The target was the hemerythrin-like domain-containing protein from Magnetovibrio blakemorei.

Target sequence: MKVGHKVIDYDHQMLFNIANDLHHTVNAQGPDAIGKSLERLVQYIETHFAREEDLFSNTDYPNAEKHKKNHRDIENLVHDFSAAFASDPQSVDMEKLLGFLKEWLVKHIGQLDKGYIPYVIKAEKKLTYGHG

Starting binder: SAAERRRLIDATARRMYRIAIPKAREAAADPGDPMAVRLAILSINLKIKQHSRSVPVPREIRETLRSLQ

Predicted starting complex, target first:
Amino acid sequence: MKVGHKVIDYDHQMLFNIANDLHHTVNAQGPDAIGKSLERLVQYIETHFAREEDLFSNTDYPNAEKHKKNHRDIENLVHDFSAAFASDPQSVDMEKLLGFLKEWLVKHIGQLDKGYIPYVIKAEKKLTYGHG
Amino acid sequence: SAAERRRLIDATARRMYRIAIPKAREAAADPGDPMAVRLAILSINLKIKQHSRSVPVPREIRETLRSLQ
């Protein structure tokens, strides 16, 4: 699924790749490998959301604060799962987290991420109309 | 004592849910974000799983989950 921004579309592809790799690891390997893969996912999510927020913070995007709240909520969820897994792997339903996260990503990209792109493009055109 | 230990465990569990319940109610009040409800439920279920190894889930939490689904 593409939103029309090279860096962000690459991030989205990498997020699905990392989530799918973690899903495979859950089914094939032990807690140490699962924990490392989950930490990788958490770190990539945070980095990707920071890049998106950098893009739309300098625009007239009206849903910026709600979009940021959406990002914080999912970051807190995956962080809580990662912490719970580290302390007690048996308390964590990794299949449920990953199934939800993949579905969440599809809907978030299609609804919220696509919504800010026109504002980023508009702001970029405004910069090209500068003096000179 | 055993009674004091049980009270401390229960109090700790209740503090864990204090953040989760308001978030779940806020999500349910937002008609434009059905994924936020599912996210809140998933967060609460994680806490229930960790909590249920020691102490039964408080009735208020169970009722909140039913009202959201």

All structures and binding outcomes described here were computed, not measured.

The first mutant, K49Y+Q50F, was predicted to bind far worse than the starting design, which remained the incumbent. On the binder's second helix, K49 had rested against target S91 and Q50 against target A84. The mutant could not be placed confidently on the target. Two aromatic rings may have been too bulky beside these small residues, but no reliable contacts were available to show it.

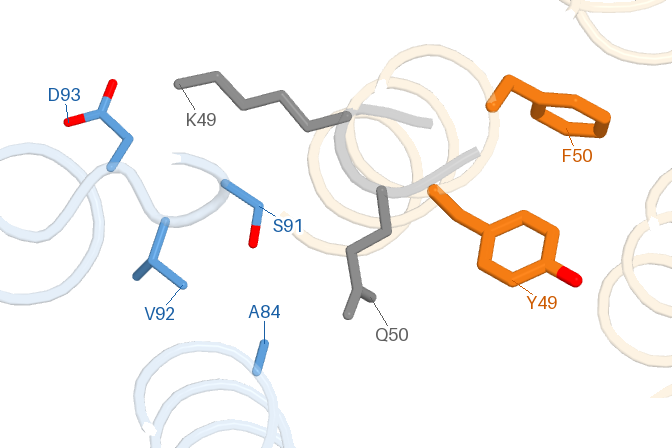
K49Y+Q50F laid onto the earlier pose near target A84, S91, V92 and D93, with old side chains gray, new ones orange and target residues blue. Only one of the repeated predictions is pictured each time, with dashes for its possible hydrogen bonds; only those that persist from model to model count as bonds in the text.

L39W ranked worse and was dropped. This second-helix leucine had packed against target D73, I74 and F100. Tryptophan kept D73 and F100, reached L77 and hydrogen-bonded to the D73 backbone, but lost I74. The new bond apparently did not compensate for fitting a large, rigid ring into the leucine's place.

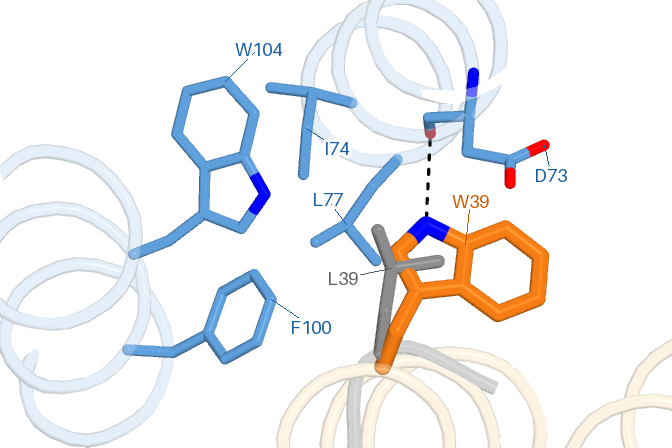
L39W with target D73, I74, L77, F100 and W104.

D10A was a better predicted binder and became the incumbent. Position 10, in the binder's first helix, had no persistent contact with the target as either residue, so contacts did not explain the gain. Alanine favors helices more than aspartate does and may have steadied the fold.

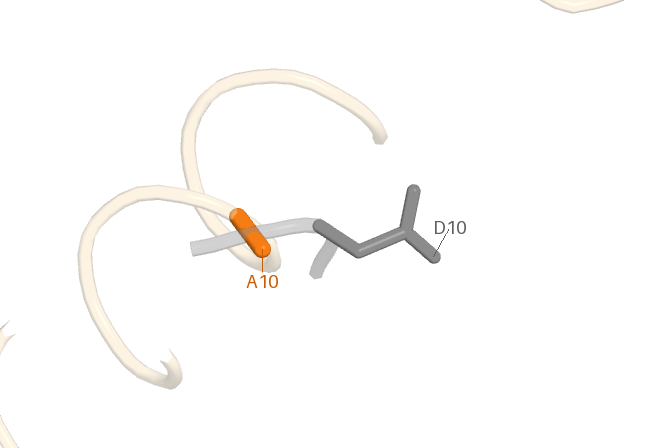
D10A, with the old binder laid onto the new pose and no target residue near enough to draw.

T12R+P22A also ranked better, and both changes were carried forward. Neither first-helix position made lasting target contact before or after. Proline interrupts a helix's backbone hydrogen bonds and β-branched threonine is a modest helix former, so either replacement could have helped the fold.

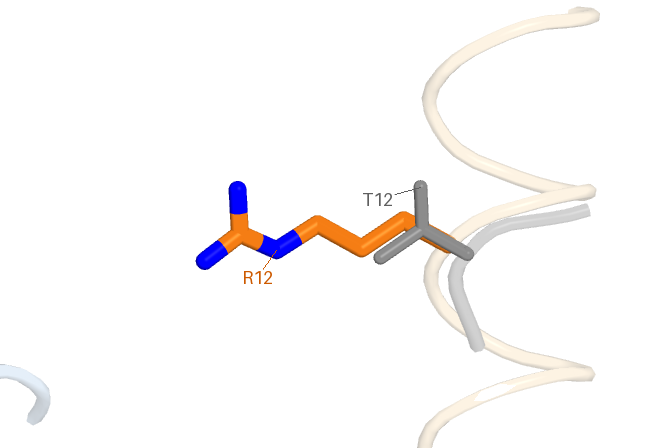
T12R, with no target residue near enough to draw.

L39H+L46F was a much poorer predicted binder and was discarded. Histidine at 39 exchanged target I74 for L77 while keeping D73 and F100. Phenylalanine at 46, further along the second helix, met the same target residues as leucine had: D80, F81 and A84. Nearby, binder Q50 left A84 and hydrogen-bonded to target S91, and binder K49 bonded to the backbone of target Q90. A polar ring on a largely nonpolar patch and extra bulk at 46 were both plausible costs.

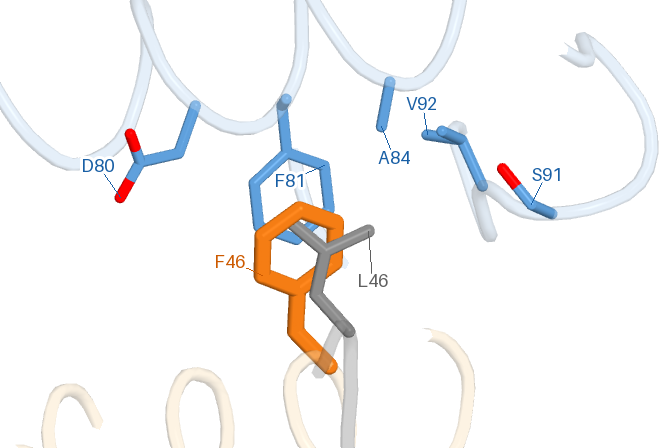
L46F with target D80, F81, A84, S91 and V92.

I19K ranked about level with the incumbent and was not kept. Neither the isoleucine nor the lysine at this first-helix position engaged the target consistently.

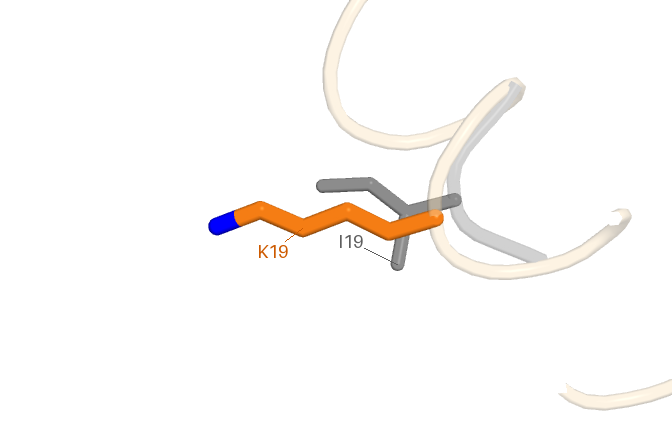
I19K, with no target residue near enough to draw.

M16D was predicted to bind better and joined D10A, T12R and P22A in the incumbent. It replaced a nonpolar first-helix side chain with an acid, neither of which held a target contact. The interface offered no explanation, and any benefit was presumably indirect.

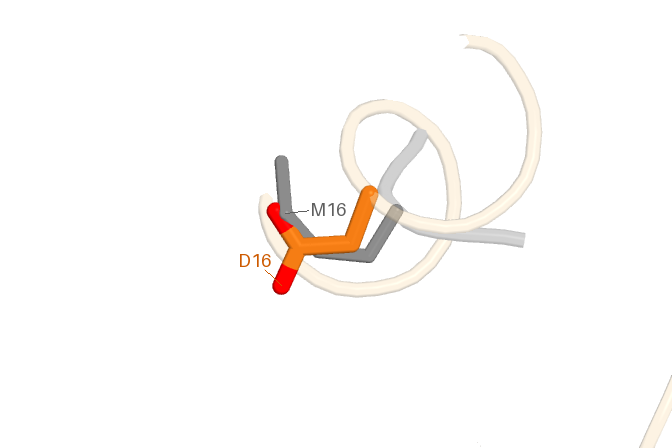
M16D, with no target residue near enough to draw.

L42F+L46M ranked worse and was set aside. Binder L42, in the second helix, had sat among target L77, F81, K96, L97 and F100, and phenylalanine lost F81. Methionine at 46 kept F81 and reached L97 but gave up D80 and A84. Binder K47 picked up F81, while binder M35 lost target F100 and E103 and binder R38 lost F100. The pair seemed to disturb the seating of the helix well beyond the changed positions.

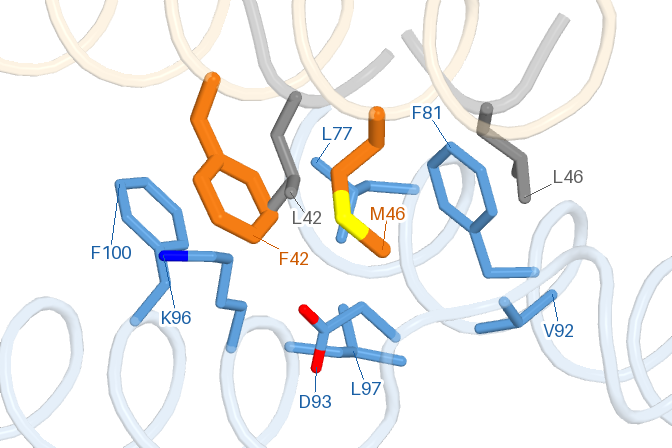
L42F+L46M with target L77, F81, V92, D93, K96, L97 and F100.

K49Y+Q50P was predicted to bind far worse, so the incumbent stood. Tyrosine still lay against target S91, but proline lacked the glutamine's contact with A84. Binder L42 lost target F81, L46 lost A84, and the salt bridge from binder K23 to target D73 disappeared. Proline may have distorted the second helix, although K49Y was common to both unfavorable mutants at this site and could also have been responsible.

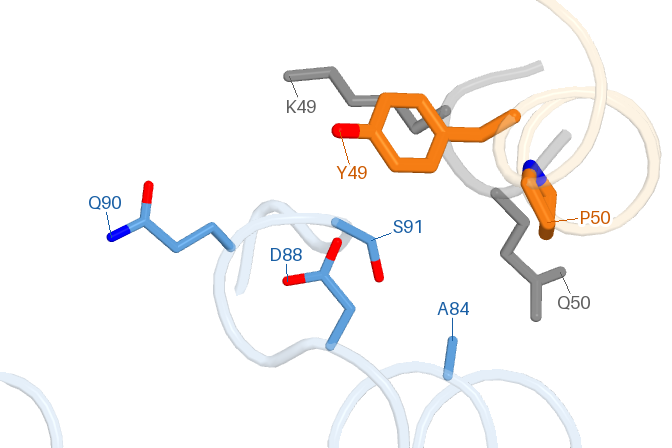
K49Y+Q50P with target A84, D88, Q90 and S91.

L46F on its own was a poorer predicted binder and was not retained. The ring again met target D80, F81 and A84, and binder Q50 again lost A84. New contacts, a salt bridge from binder D30 to target K66 and packing of binder K49 against target V92, did not make up the difference. Leucine appeared to fit this spot better than a ring that displaced its neighbor.

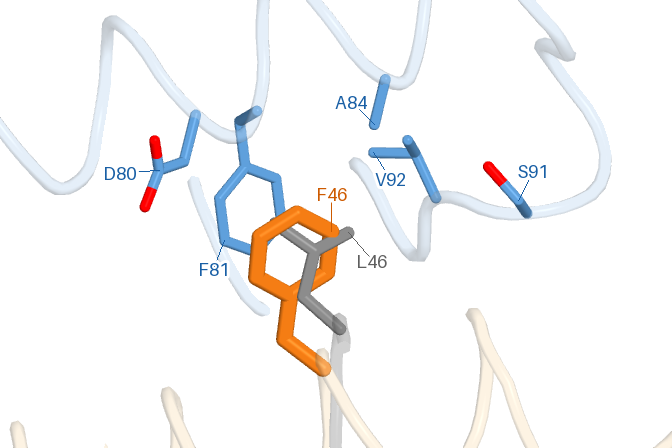
L46F with target D80, F81, A84, S91 and V92.

E26M+R38Q ranked worse and was rejected. Binder E26, in the first helix, had formed a salt bridge with target K69, whereas methionine made no stable contact. Glutamine at 38, in the second helix, preserved the arginine's packing against target F100 but not its salt bridge with E103. The bridge from binder K23 to target D73 also went. Lost charge pairing was the likely cost, though it could not be assigned to either change alone.

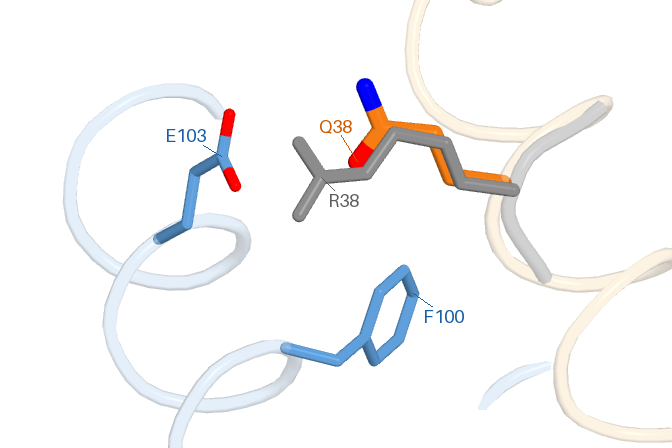
R38Q with target F100 and E103.

L42H was predicted to bind worse and was left behind. Histidine retained target L77, K96 and F100 but lost F81 and L97, and binder K23 no longer paired with target D73. This mostly hydrophobic pocket seemed poorly suited to a flat, polar ring.

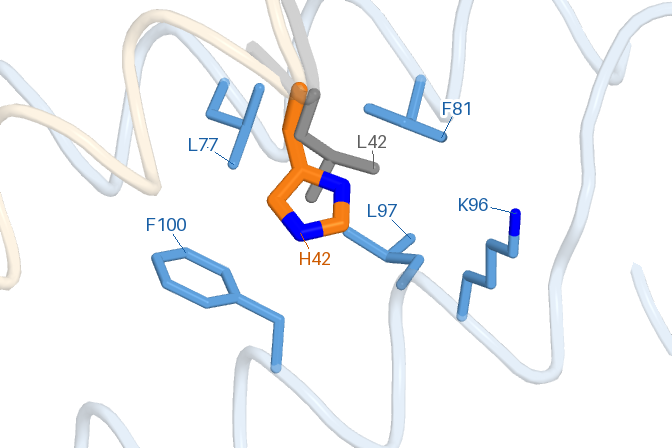
L42H with target L77, F81, K96, L97 and F100.

L42M+L46V ranked below the incumbent, which kept its leucines. Methionine reproduced the contacts of L42, while the shorter valine held target D80 and F81 but no longer reached A84. Staying hydrophobic was not enough. Valine's shorter reach and weaker helix preference, or methionine's flexibility, may have mattered.

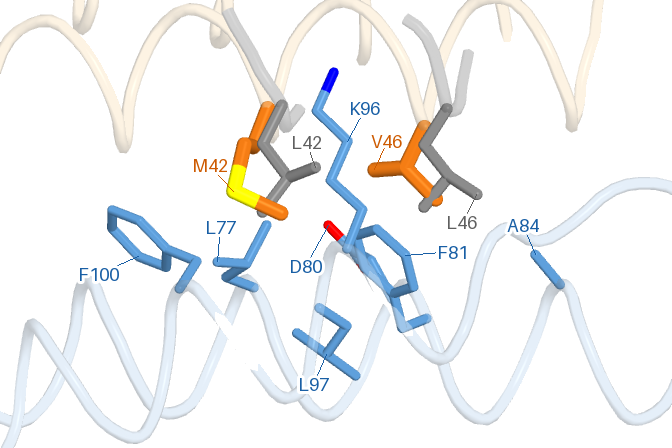
L42M+L46V with target L77, D80, F81, A84, K96, L97 and F100.

P34W+L39I was a poorer predicted binder and was dropped. Early in the second helix, tryptophan packed against target K107, which proline had only grazed. Isoleucine kept the leucine's partners and added target L77. However, binder L42 lost target F81, binder K47 lost its salt bridge with target D80, and binder D33 came near the like-charged target D73. The local gains seemed to come at the expense of the wider fit.

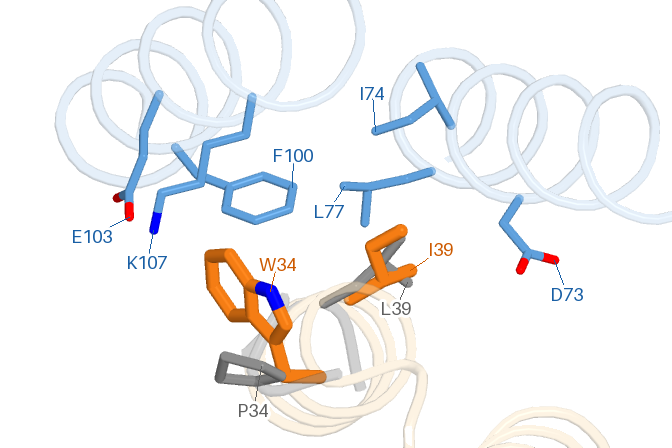
P34W+L39I with target D73, I74, L77, F100, E103 and K107.

E26M+K49R ranked worse and was not adopted. Arginine stayed against target S91 and added hydrogen bonds to the backbone of Q90 and S91. Methionine merely brushed target K69, with no salt bridge, and binder K23 again parted from target D73. Both mutants containing E26M had now lost these bridges, suggesting that the glutamate helped anchor the first helix, although it was never replaced alone.

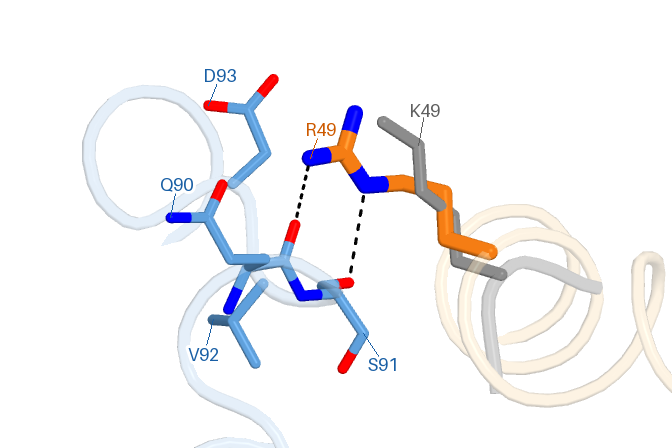
K49R with target Q90, S91, V92 and D93.

I19K+K47F was predicted to bind better and became the incumbent. Binder K47, in the second helix, had formed a salt bridge with target D80. Phenylalanine packed against D80 instead, and K19 supplied the bridge from the first helix. I19K had made no difference earlier, before M16D, so removing K47 may have freed D80 for the new lysine. K47F was not tested alone, and the credit remained with the pair.

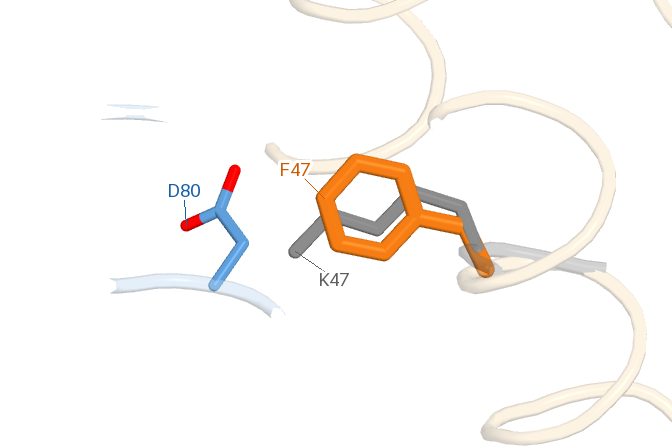
K47F with target D80.

This mutant was the best overall, carrying D10A+T12R+M16D+I19K+P22A+K47F. It ranked far better than the start and had a confidently predicted interface.

Final binder: SAAERRRLIAARARRDYRKAIAKAREAAADPGDPMAVRLAILSINLFIKQHSRSVPVPREIRETLRSLQ

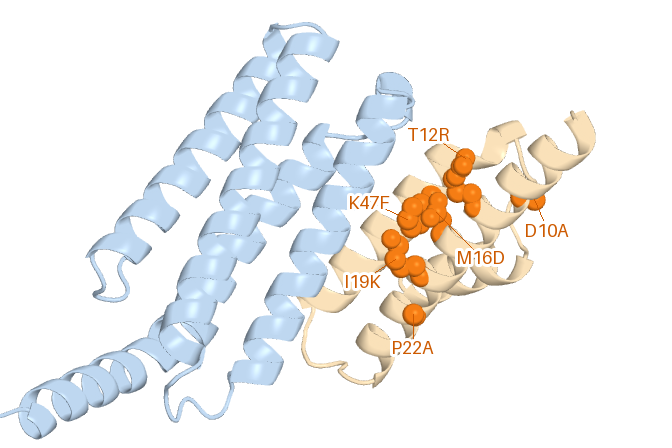
The final complex, with the target pale blue, the binder pale orange and side chains that differ from the start shown as orange spheres.

The predictions favored a binder helix presenting medium-sized aliphatic side chains to the target's hydrophobic stripe: L39 against F100, L42 among L77, F81 and F100, and L46 against F81 and A84. Every mutant that replaced one of these leucines ranked worse. Binder M35, never varied, covered target F100, E103, W104 and K107, while binder K49 and Q50 rested on target S91 and A84.

Around that core, the predictions favored complementary charges: binder K19 with target D80, flanked by binder F47, then binder K23 with target D73, binder E26 with target K69, and binder R38 with target E103. Helix-friendly changes away from the interface also ranked well. They disfavored rings at the leucine positions, tyrosine at 49 combined with phenylalanine or proline at 50, and removal of salt bridges without replacement.